# Mutating a nanobody against Jannaschia acetolactate synthase

Target, acetolactate synthase from Jannaschia (possibly a single domain): MIRVAALLLAVATPVVAQETIPSGQALVLWEVMWERIEGGGTQAVLRFIAPGVAREGGTVGPEAALTDLDWLCATHAVPLSRLPAARADSVVITMMDRPVPRGVTDPDATQYFGLYTIENGECSPEDY

Starting nanobody binder, numbered sequentially along its chain: QVQLQESGGGLVQPGGSLRLSCAASGSILMIIGMGWYRQTPGNQRELVATINSFGRLKYADSLKGRFTISRENAENTVYLQMNSLKPEDTAIYYCKYLVIRLTGNAGEYWGQGTQVTVSS

Computed backbone of the complex, before any changes:
């Protein structure tokens, strides 16, 4: 009686189980755009909807939001910047608790902003 | 869209004090940071002091202890208190704002410059 040994190919899933933002909040990439910088160069703007940062009912405060912004730069802006057509000299990461159209002020909306440069595949905050 | 208004410069004797101010107005979503720079003829603009949206301060090492940066959030205004002024502090002082504009992108804005002259 011959038994065929089934070769179990363990498909090694990435050690990173899922993209988990440090705060654990839900996020949706809403809009990406590129803007010319005064004096030369290009800025990418990545705008996320993050209901968790809301002033009412939200669980993500300013310190956690700052940590999440740094994580978003590393996980979204850095890979994007490796594409020749999408390269940018600086990046703005925005988290909004609700969709806020560009050019519009919404006093009820909560927004957090991170400004970065990308050098050698690393985000450097431009916060002064 | 964004305008900076500087004031407070002028002529002062050595050992004197001046307070510079710079107010920002226009289509600003958020101020990321504010700062002061200075420039003498023939030289590059140099850092004096910065303050960010979280209150973190930076100073040029040589000016630490004599100059103090501060902000007034309600008026979008940054100040530079300059004490124990020396002739070598004579320069044009520029305020700089780093902001997020209503259009969602960042912008860097400079004031027109204010002359500070320290002489007998």
């Amino acid at each position: 009686m011959i038994r065929v040994a089934a070769l179990l190919l363990a498909v090694a899933t990435p050690v990173v189980a899922q993209e988990t933002i440090p705060s654990g909040q839900a996020l949706v990439l809403w809009e990406v755009m590129w803007e010319r910088i005064e004096g030369g160069g290009t800025q990418a703007v990545l705008r996320f909807i993050a209901p968790g940062v809301a002033r009412e009912g939200g669980t993500v405060g300013p310190e956690a939001a700052l940590t999440d912004l740094d994580w978003l730069c590393a996980t979204h802006a850095v890979p994007l910047s490796r594409l020749p057509a999408a390269r940018a000299d600086s990046v703005v990461i925005t988290m909004m608790d609700r969709p806020v159209p560009r050019g519009v002020t919404d006093p009820d909306a909560t927004q957090y902003f991170g400004l970065y440069t990308i050098e050698n595949g690393e985000c450097s905050p431009e916060d002064y | 869209q964004v305008q900076l208004q500087e004031s407070g410069g002028g002529l002062v004797q050595p050992g004197g004090s001046l307070r510079l101010s710079c107010a920002a107005s226009g289509s600003i979503l958020m101020i990321i940071g504010m700062g002061w720079y200075r420039q003498t003829p023939g030289n590059q603009r140099e850092l004096v002091a910065t303050i960010n949206s979280f209150g973190r301060l930076k100073y040029a090492d040589s000016l630490k202890g004599r100059f103090t940066i501060s902000r007034e959030n309600a008026e979008n205004t940054v100040y530079l208190q300059m004490n124990s002024l020396k002739p070598e502090d004579t320069a044009i002082y520029y305020c700089k704002y780093l902001v997020i504009r209503l259009t969602g992108n960042a912008g860097e804005y400079w004031g027109q410059g204010t002359q500070v002259t320290v002489s007998s």

Nothing was tested at the bench; every structure and every effect on binding was computed.

Candidate 1. The modeled complex suggested that G to S at binder position 104, in CDR3, loosened binding. Glycine had only grazed the target's M33, V45 and V92, whereas serine rested against target R47. The new contact brought no benefit, perhaps because this spot favored glycine's small size or flexible backbone. The starting design remained the running best.

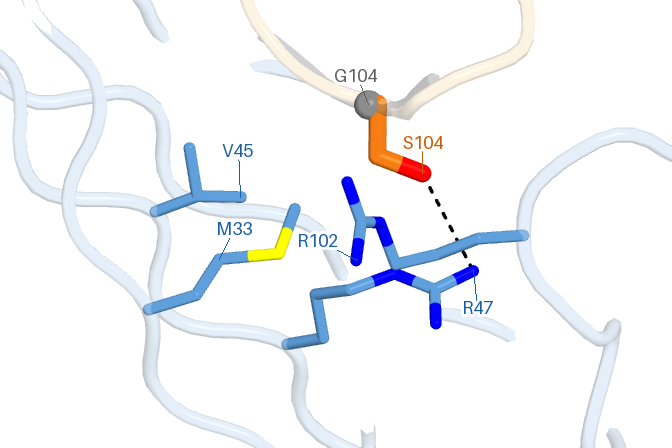
G to S at binder position 104 (old side chain gray, new orange), with target M33, V45, R47 and R102 in blue. Only one of the repeated predictions is pictured each time, with dashes for its possible hydrogen bonds; a bond that most other predictions lack is treated as absent in the text.

Candidate 2. T to Q at position 50, with I to W at position 100, seemed to hurt predicted binding badly. The binder's T50, in CDR2, had packed against target Y128, and its I100, in CDR3, against target V92 and F113. Larger side chains might have crowded either site, but the variant could not be placed reliably, so the cause stayed uncertain. Both were discarded.

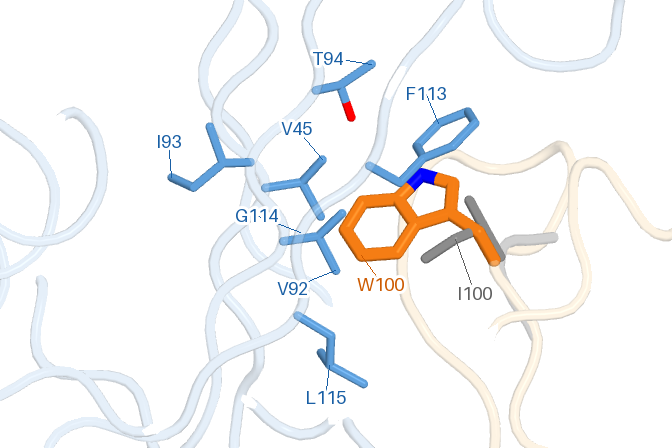
I to W at position 100, overlaid on the earlier design's pose, near target V92, F113 and L115.

Candidate 3. For T to E at position 50, N to H at 52 and L to I at 102, the computed verdict was strongly detrimental. Besides altering T50, these replaced binder N52, which had hydrogen-bonded to the backbone of target D127, and binder L102, which had paired backbone to backbone with target G103. No trustworthy arrangement emerged to show which mattered, and none was kept.

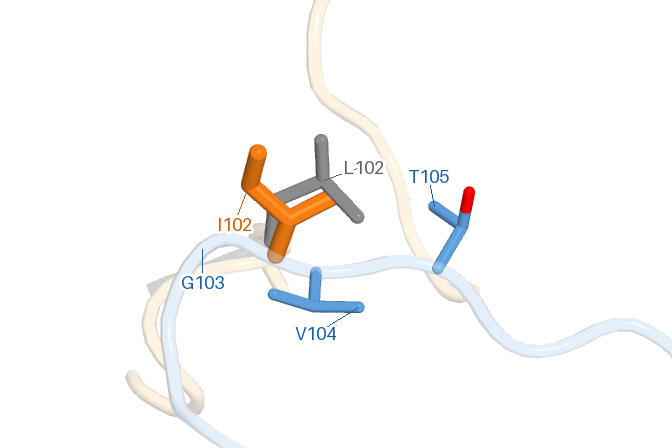
L to I at position 102, beside target G103, V104 and T105.

Candidate 4. Modeling indicated that K to M at position 58, I to V at 100 and G to V at 104 together greatly loosened binding. Binder K58 had hydrogen-bonded to the backbone of target Y128, which methionine's side chain cannot do. The valines meant less bulk at 100 and more at 104. With the docking again uncertain, blame could not be assigned, and the running best stood.

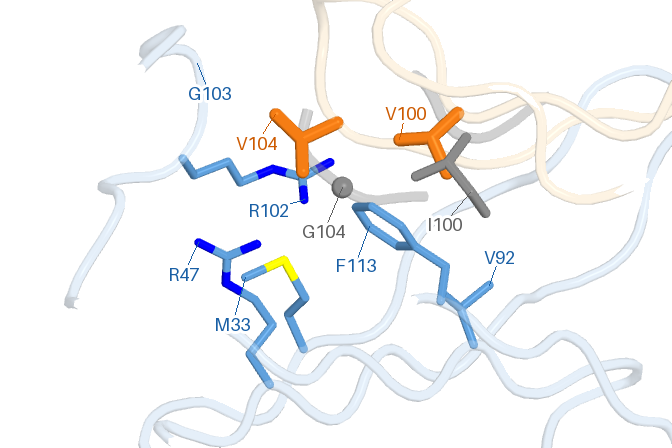
G to V at position 104 and I to V at 100, with target M33, R47, V92 and F113.

Candidate 5. L to I at position 98, with E to K at 108, seemed to help predicted binding. In CDR3, isoleucine kept leucine's contact with target Y128 but not with L115, which binder I32 now touched. E108 had lacked a steady partner, whereas K108 formed a salt bridge with target E126, although binder R56 lost its bridge to D127. A positive charge plausibly suited the target's acidic tail, but neither mutation was tested alone. The pair became the running best.

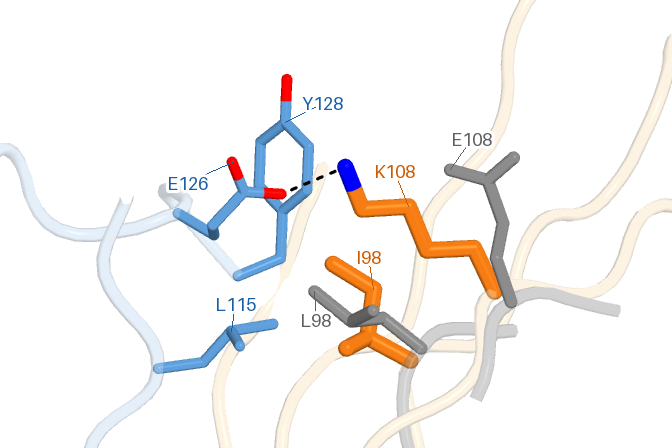
L to I at position 98 and E to K at 108, with target L115, E126 and Y128.

Candidate 6. The computed verdict on G to S at position 33, in CDR1, was inconsequential. Glycine had brushed target Y128; serine packed against target D127 and hydrogen-bonded to its backbone, while binder I32 traded L115 for D127. A new hydrogen bond may merely replace one made with water, which could explain the tie. The mutation was set aside.

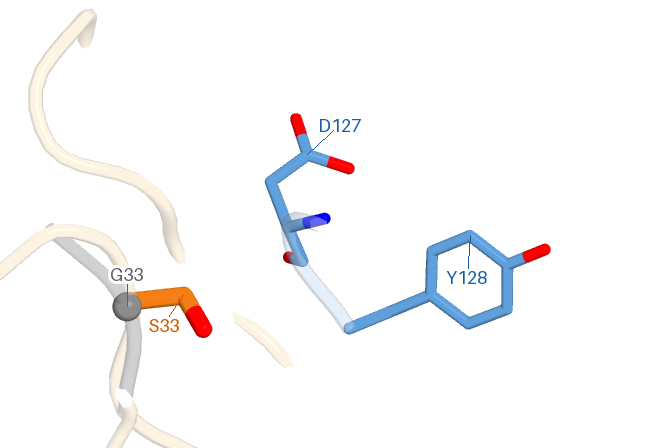
G to S at position 33, beside target D127 and Y128.

Candidate 7. The model suggested that L to T at position 29, with N to K at 105, loosened binding considerably. Threonine still met target F113, but lysine barely reached target E35, which asparagine had packed against. The binder shifted: its I100 left target V92, and its T103 replaced L102 in pairing with the backbone of target G103. A nearby opposite charge did not guarantee a salt bridge. Neither mutation was retained.

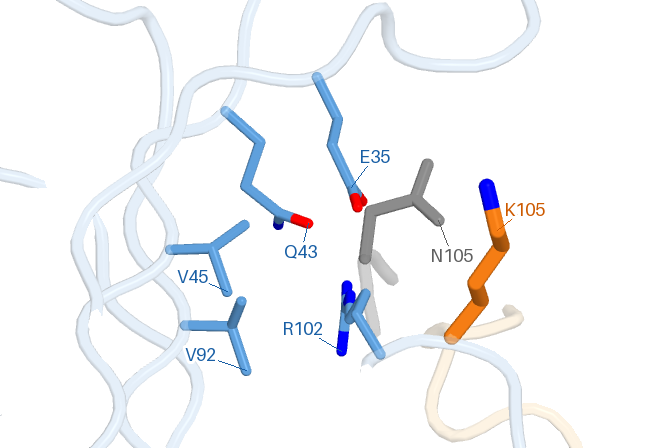
N to K at position 105, with target E35, Q43 and R102.

Candidate 8. N to V at position 105 seemed not to matter for predicted binding. Valine packed against target E35 as asparagine had, suggesting that a compact side chain sufficed, polar or not. The binder's I32 lost target L115 and its I100 lost target V92, at no evident net cost. Asparagine stayed.

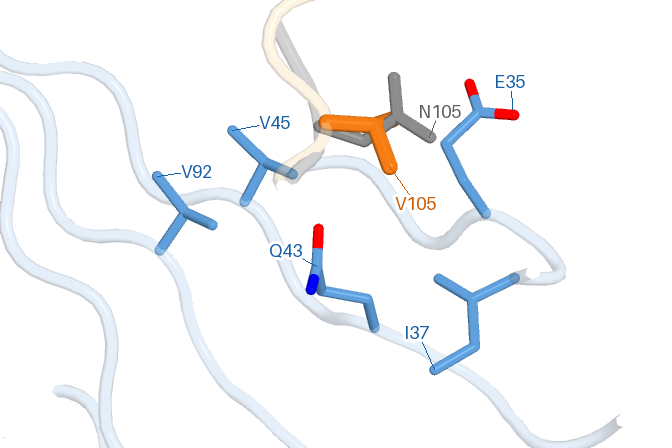
N to V at position 105, with target E35, Q43 and V45.

Candidate 9. For N to S at position 52, with I to L at 100, the computed verdict was severely detrimental. In the running best, N52 only skimmed target D127, and serine made no steady contact. Leucine kept target F113 but missed V92. Isoleucine's branching might have fitted better, though candidate 8 had lost the same contact harmlessly, so the contacts did not fully explain the drop. Both were dropped.

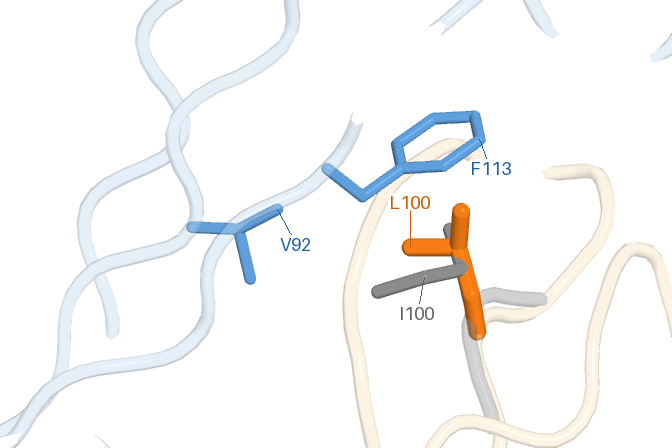
I to L at position 100, against target V92 and F113.

Candidate 10. The modeled complex suggested that M to D at position 30, G to S at 33 and N to K at 52 together tightened binding. Aspartate stayed against target F113, and serine only grazed target D127. Lysine turned asparagine's faint contact with D127 into packing and a salt bridge. Binder I32 also moved from target L115 to F113, and binder K108 packed against E126. The salt bridge was an appealing explanation, though never isolated. All three entered the running best.

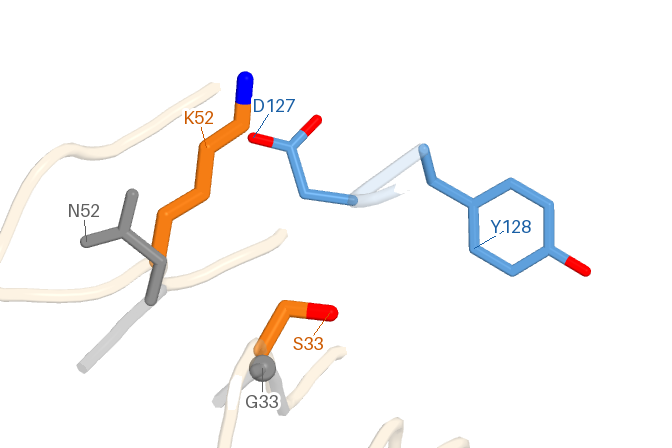
N to K at position 52 and G to S at 33, with target D127 and Y128.

Candidate 11. T to N at position 103, in CDR3, appeared to make no difference to predicted binding. Threonine had lightly touched target M33, R102 and G103; asparagine hydrogen-bonded to target E35 and R102. The cost of stripping water from these polar groups may have canceled the gain. Threonine stayed.

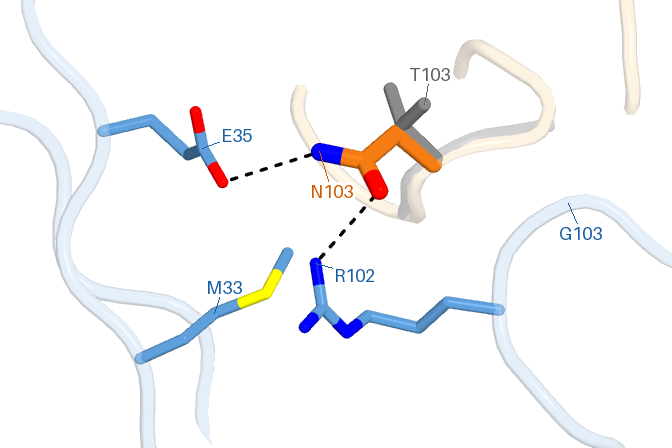
T to N at position 103, with target M33, E35, R102 and G103.

Candidate 12. I to K at position 98 was computed to be detrimental. Isoleucine had packed against target D127 and Y128. Lysine kept Y128, hydrogen-bonded to its backbone and formed a salt bridge with target E126, but binder K108 lost its hold on E126. The two lysines apparently competed for one partner, so the new bridge only replaced an old one. Isoleucine was retained.

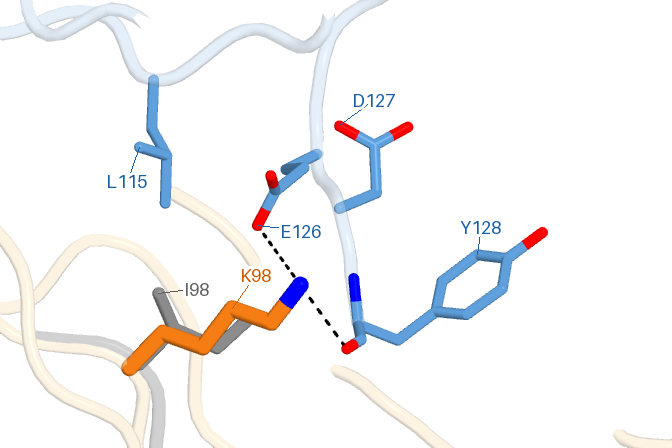
I to K at position 98, with target E126, D127 and Y128.

Candidate 13. Modeling suggested that F to L at position 54, in CDR2, tightened binding. Phenylalanine had lain against target P62, L66 and Y112. Leucine gave up Y112 and gained E63, so its contacts all fell on the target's helical patch. The smaller, still hydrophobic side chain probably nestled there more easily than a rigid ring. This became the running best.

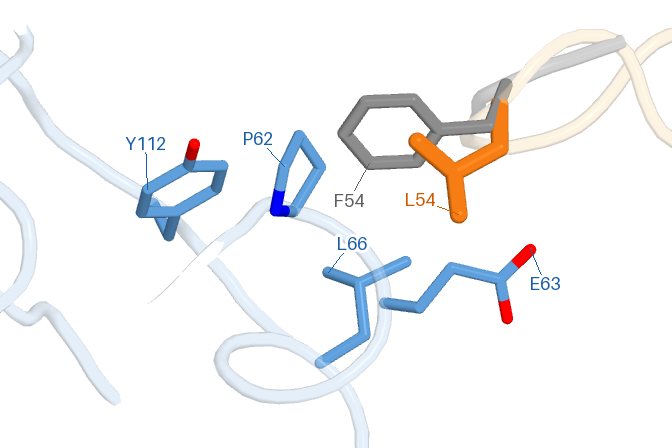
F to L at position 54, with target P62, E63, L66 and Y112.

Candidate 14. D to E at position 30, I to L at 98 and G to Q at 104 together seemed to hurt predicted binding. Glutamate kept target F113, while leucine gained target L115 and E126 but lost Y128. Glutamine reached beyond glycine to target R47 and R102, hydrogen-bonding to R47. This echoed candidate 1, though the other mutations could also have contributed. None was kept.

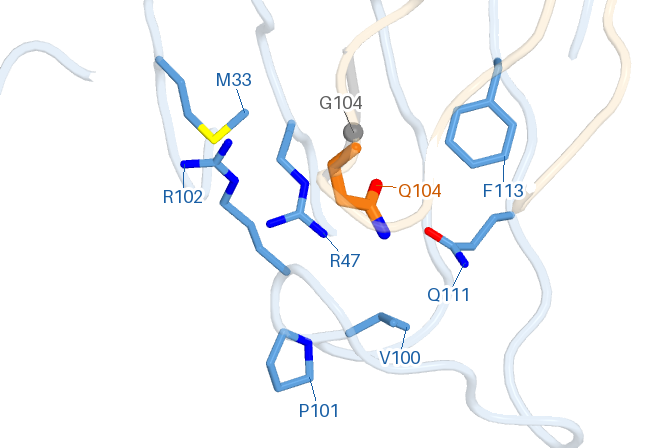
G to Q at position 104, with target M33, R47 and R102.

Candidate 15. For S to R at position 53, I to F at 98 and R to M at 101, the computed verdict was heavily detrimental. Position 53 still barely met the target, and 101 had no steady contact before or after. Phenylalanine added target L115 and E126 to isoleucine's partners, but binder K96 lost its hydrogen bond to the Y128 backbone, and binder I100 left V92. The ring may have displaced its neighbors. The running best was unchanged.

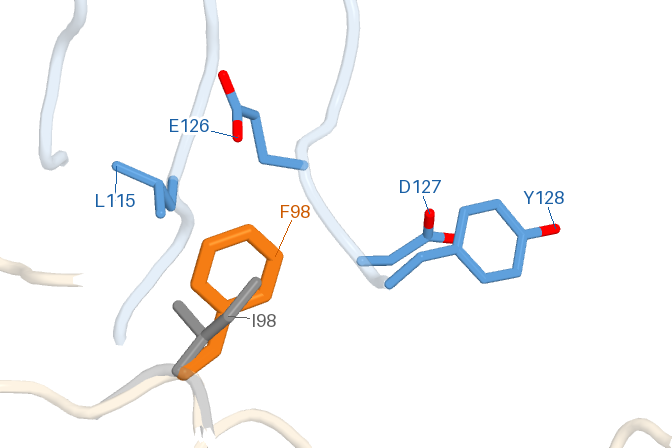
I to F at position 98, with target L115, E126, D127 and Y128.

Candidate 16. The model indicated that L to V at position 29, D to L at 30 and I to K at 98 loosened binding sharply. Both CDR1 positions still touched target F113, while lysine exchanged packing on target D127 and Y128 for a bridge to E126. Binder I32 lost F113, and binder S33 lost the hydrogen bond and packing it had by then established with D127. Lysine alone had fared less badly, hinting that the CDR1 mutations added harm. All were discarded.

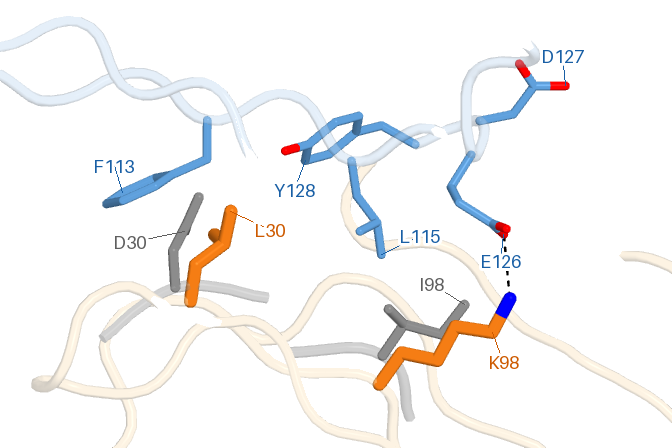
I to K at position 98 and D to L at 30, with target F113, E126, D127 and Y128.

Candidate 17. I to Q at position 100 seemed to hurt predicted binding greatly. Glutamine kept target F113 but lost V92. The binder's K52 and R56 gained contact with target L66, while its I32 and S33 lost interactions with D127 and its L54 left E63. A polar amide probably suited this hydrophobic patch poorly, unsettling the wider interface. Isoleucine stayed.

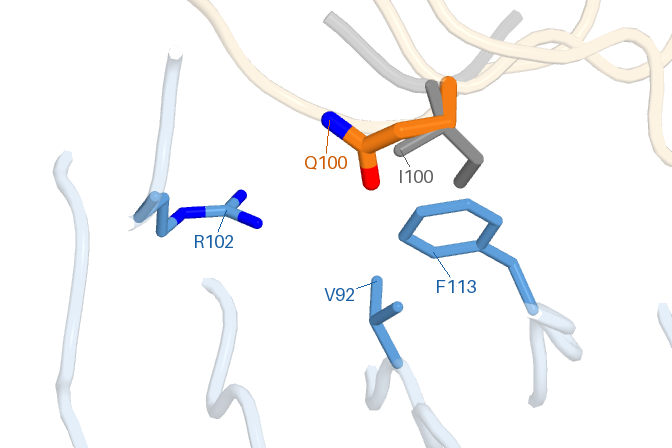
I to Q at position 100, with target V92, R102 and F113.

The best design overall was candidate 13, carrying the mutations from candidates 5, 10 and 13. It had a confidently modeled interface and was predicted to bind far better than the starting design.

Final sequence: QVQLQESGGGLVQPGGSLRLSCAASGSILDIISMGWYRQTPGNQRELVATIKSLGRLKYADSLKGRFTISRENAENTVYLQMNSLKPEDTAIYYCKYIVIRLTGNAGKYWGQGTQVTVSS

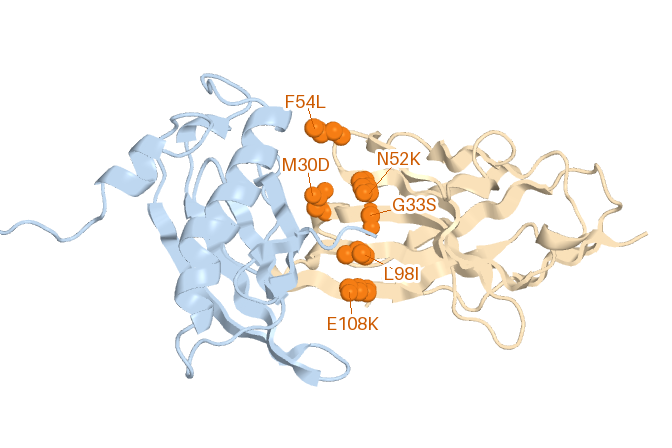
The final complex, with the target pale blue, the binder pale orange and side chains differing from the start as orange spheres.

On the target's hydrophobic strands, the predictions favored isoleucine at binder position 100, against V92 and F113, with binder L29, D30 and I32 also meeting F113. Every candidate that replaced I100 fared far worse, although only glutamine was tested alone. At the target's helical patch, they favored leucine at binder position 54, with binder R56 bridging to E63.

At the target's acidic tail, the favored design gave each acidic side chain one lysine: binder K52 for D127 and binder K108 for E126. Binder S33 hydrogen-bonded to the D127 backbone, while binder T50, K58, K96 and a compact, hydrophobic I98 held Y128. The binder's L102 and A106 anchored CDR3 through backbone hydrogen bonds to target G103 and Q43, and its position 105 tolerated asparagine or valine.

The predictions argued against replacing binder G104, against lysine at binder position 98 and, less certainly, against an aromatic ring there. Extra hydrogen bonds alone brought no predicted gain, and a new contact was best judged alongside whatever its neighbors lost.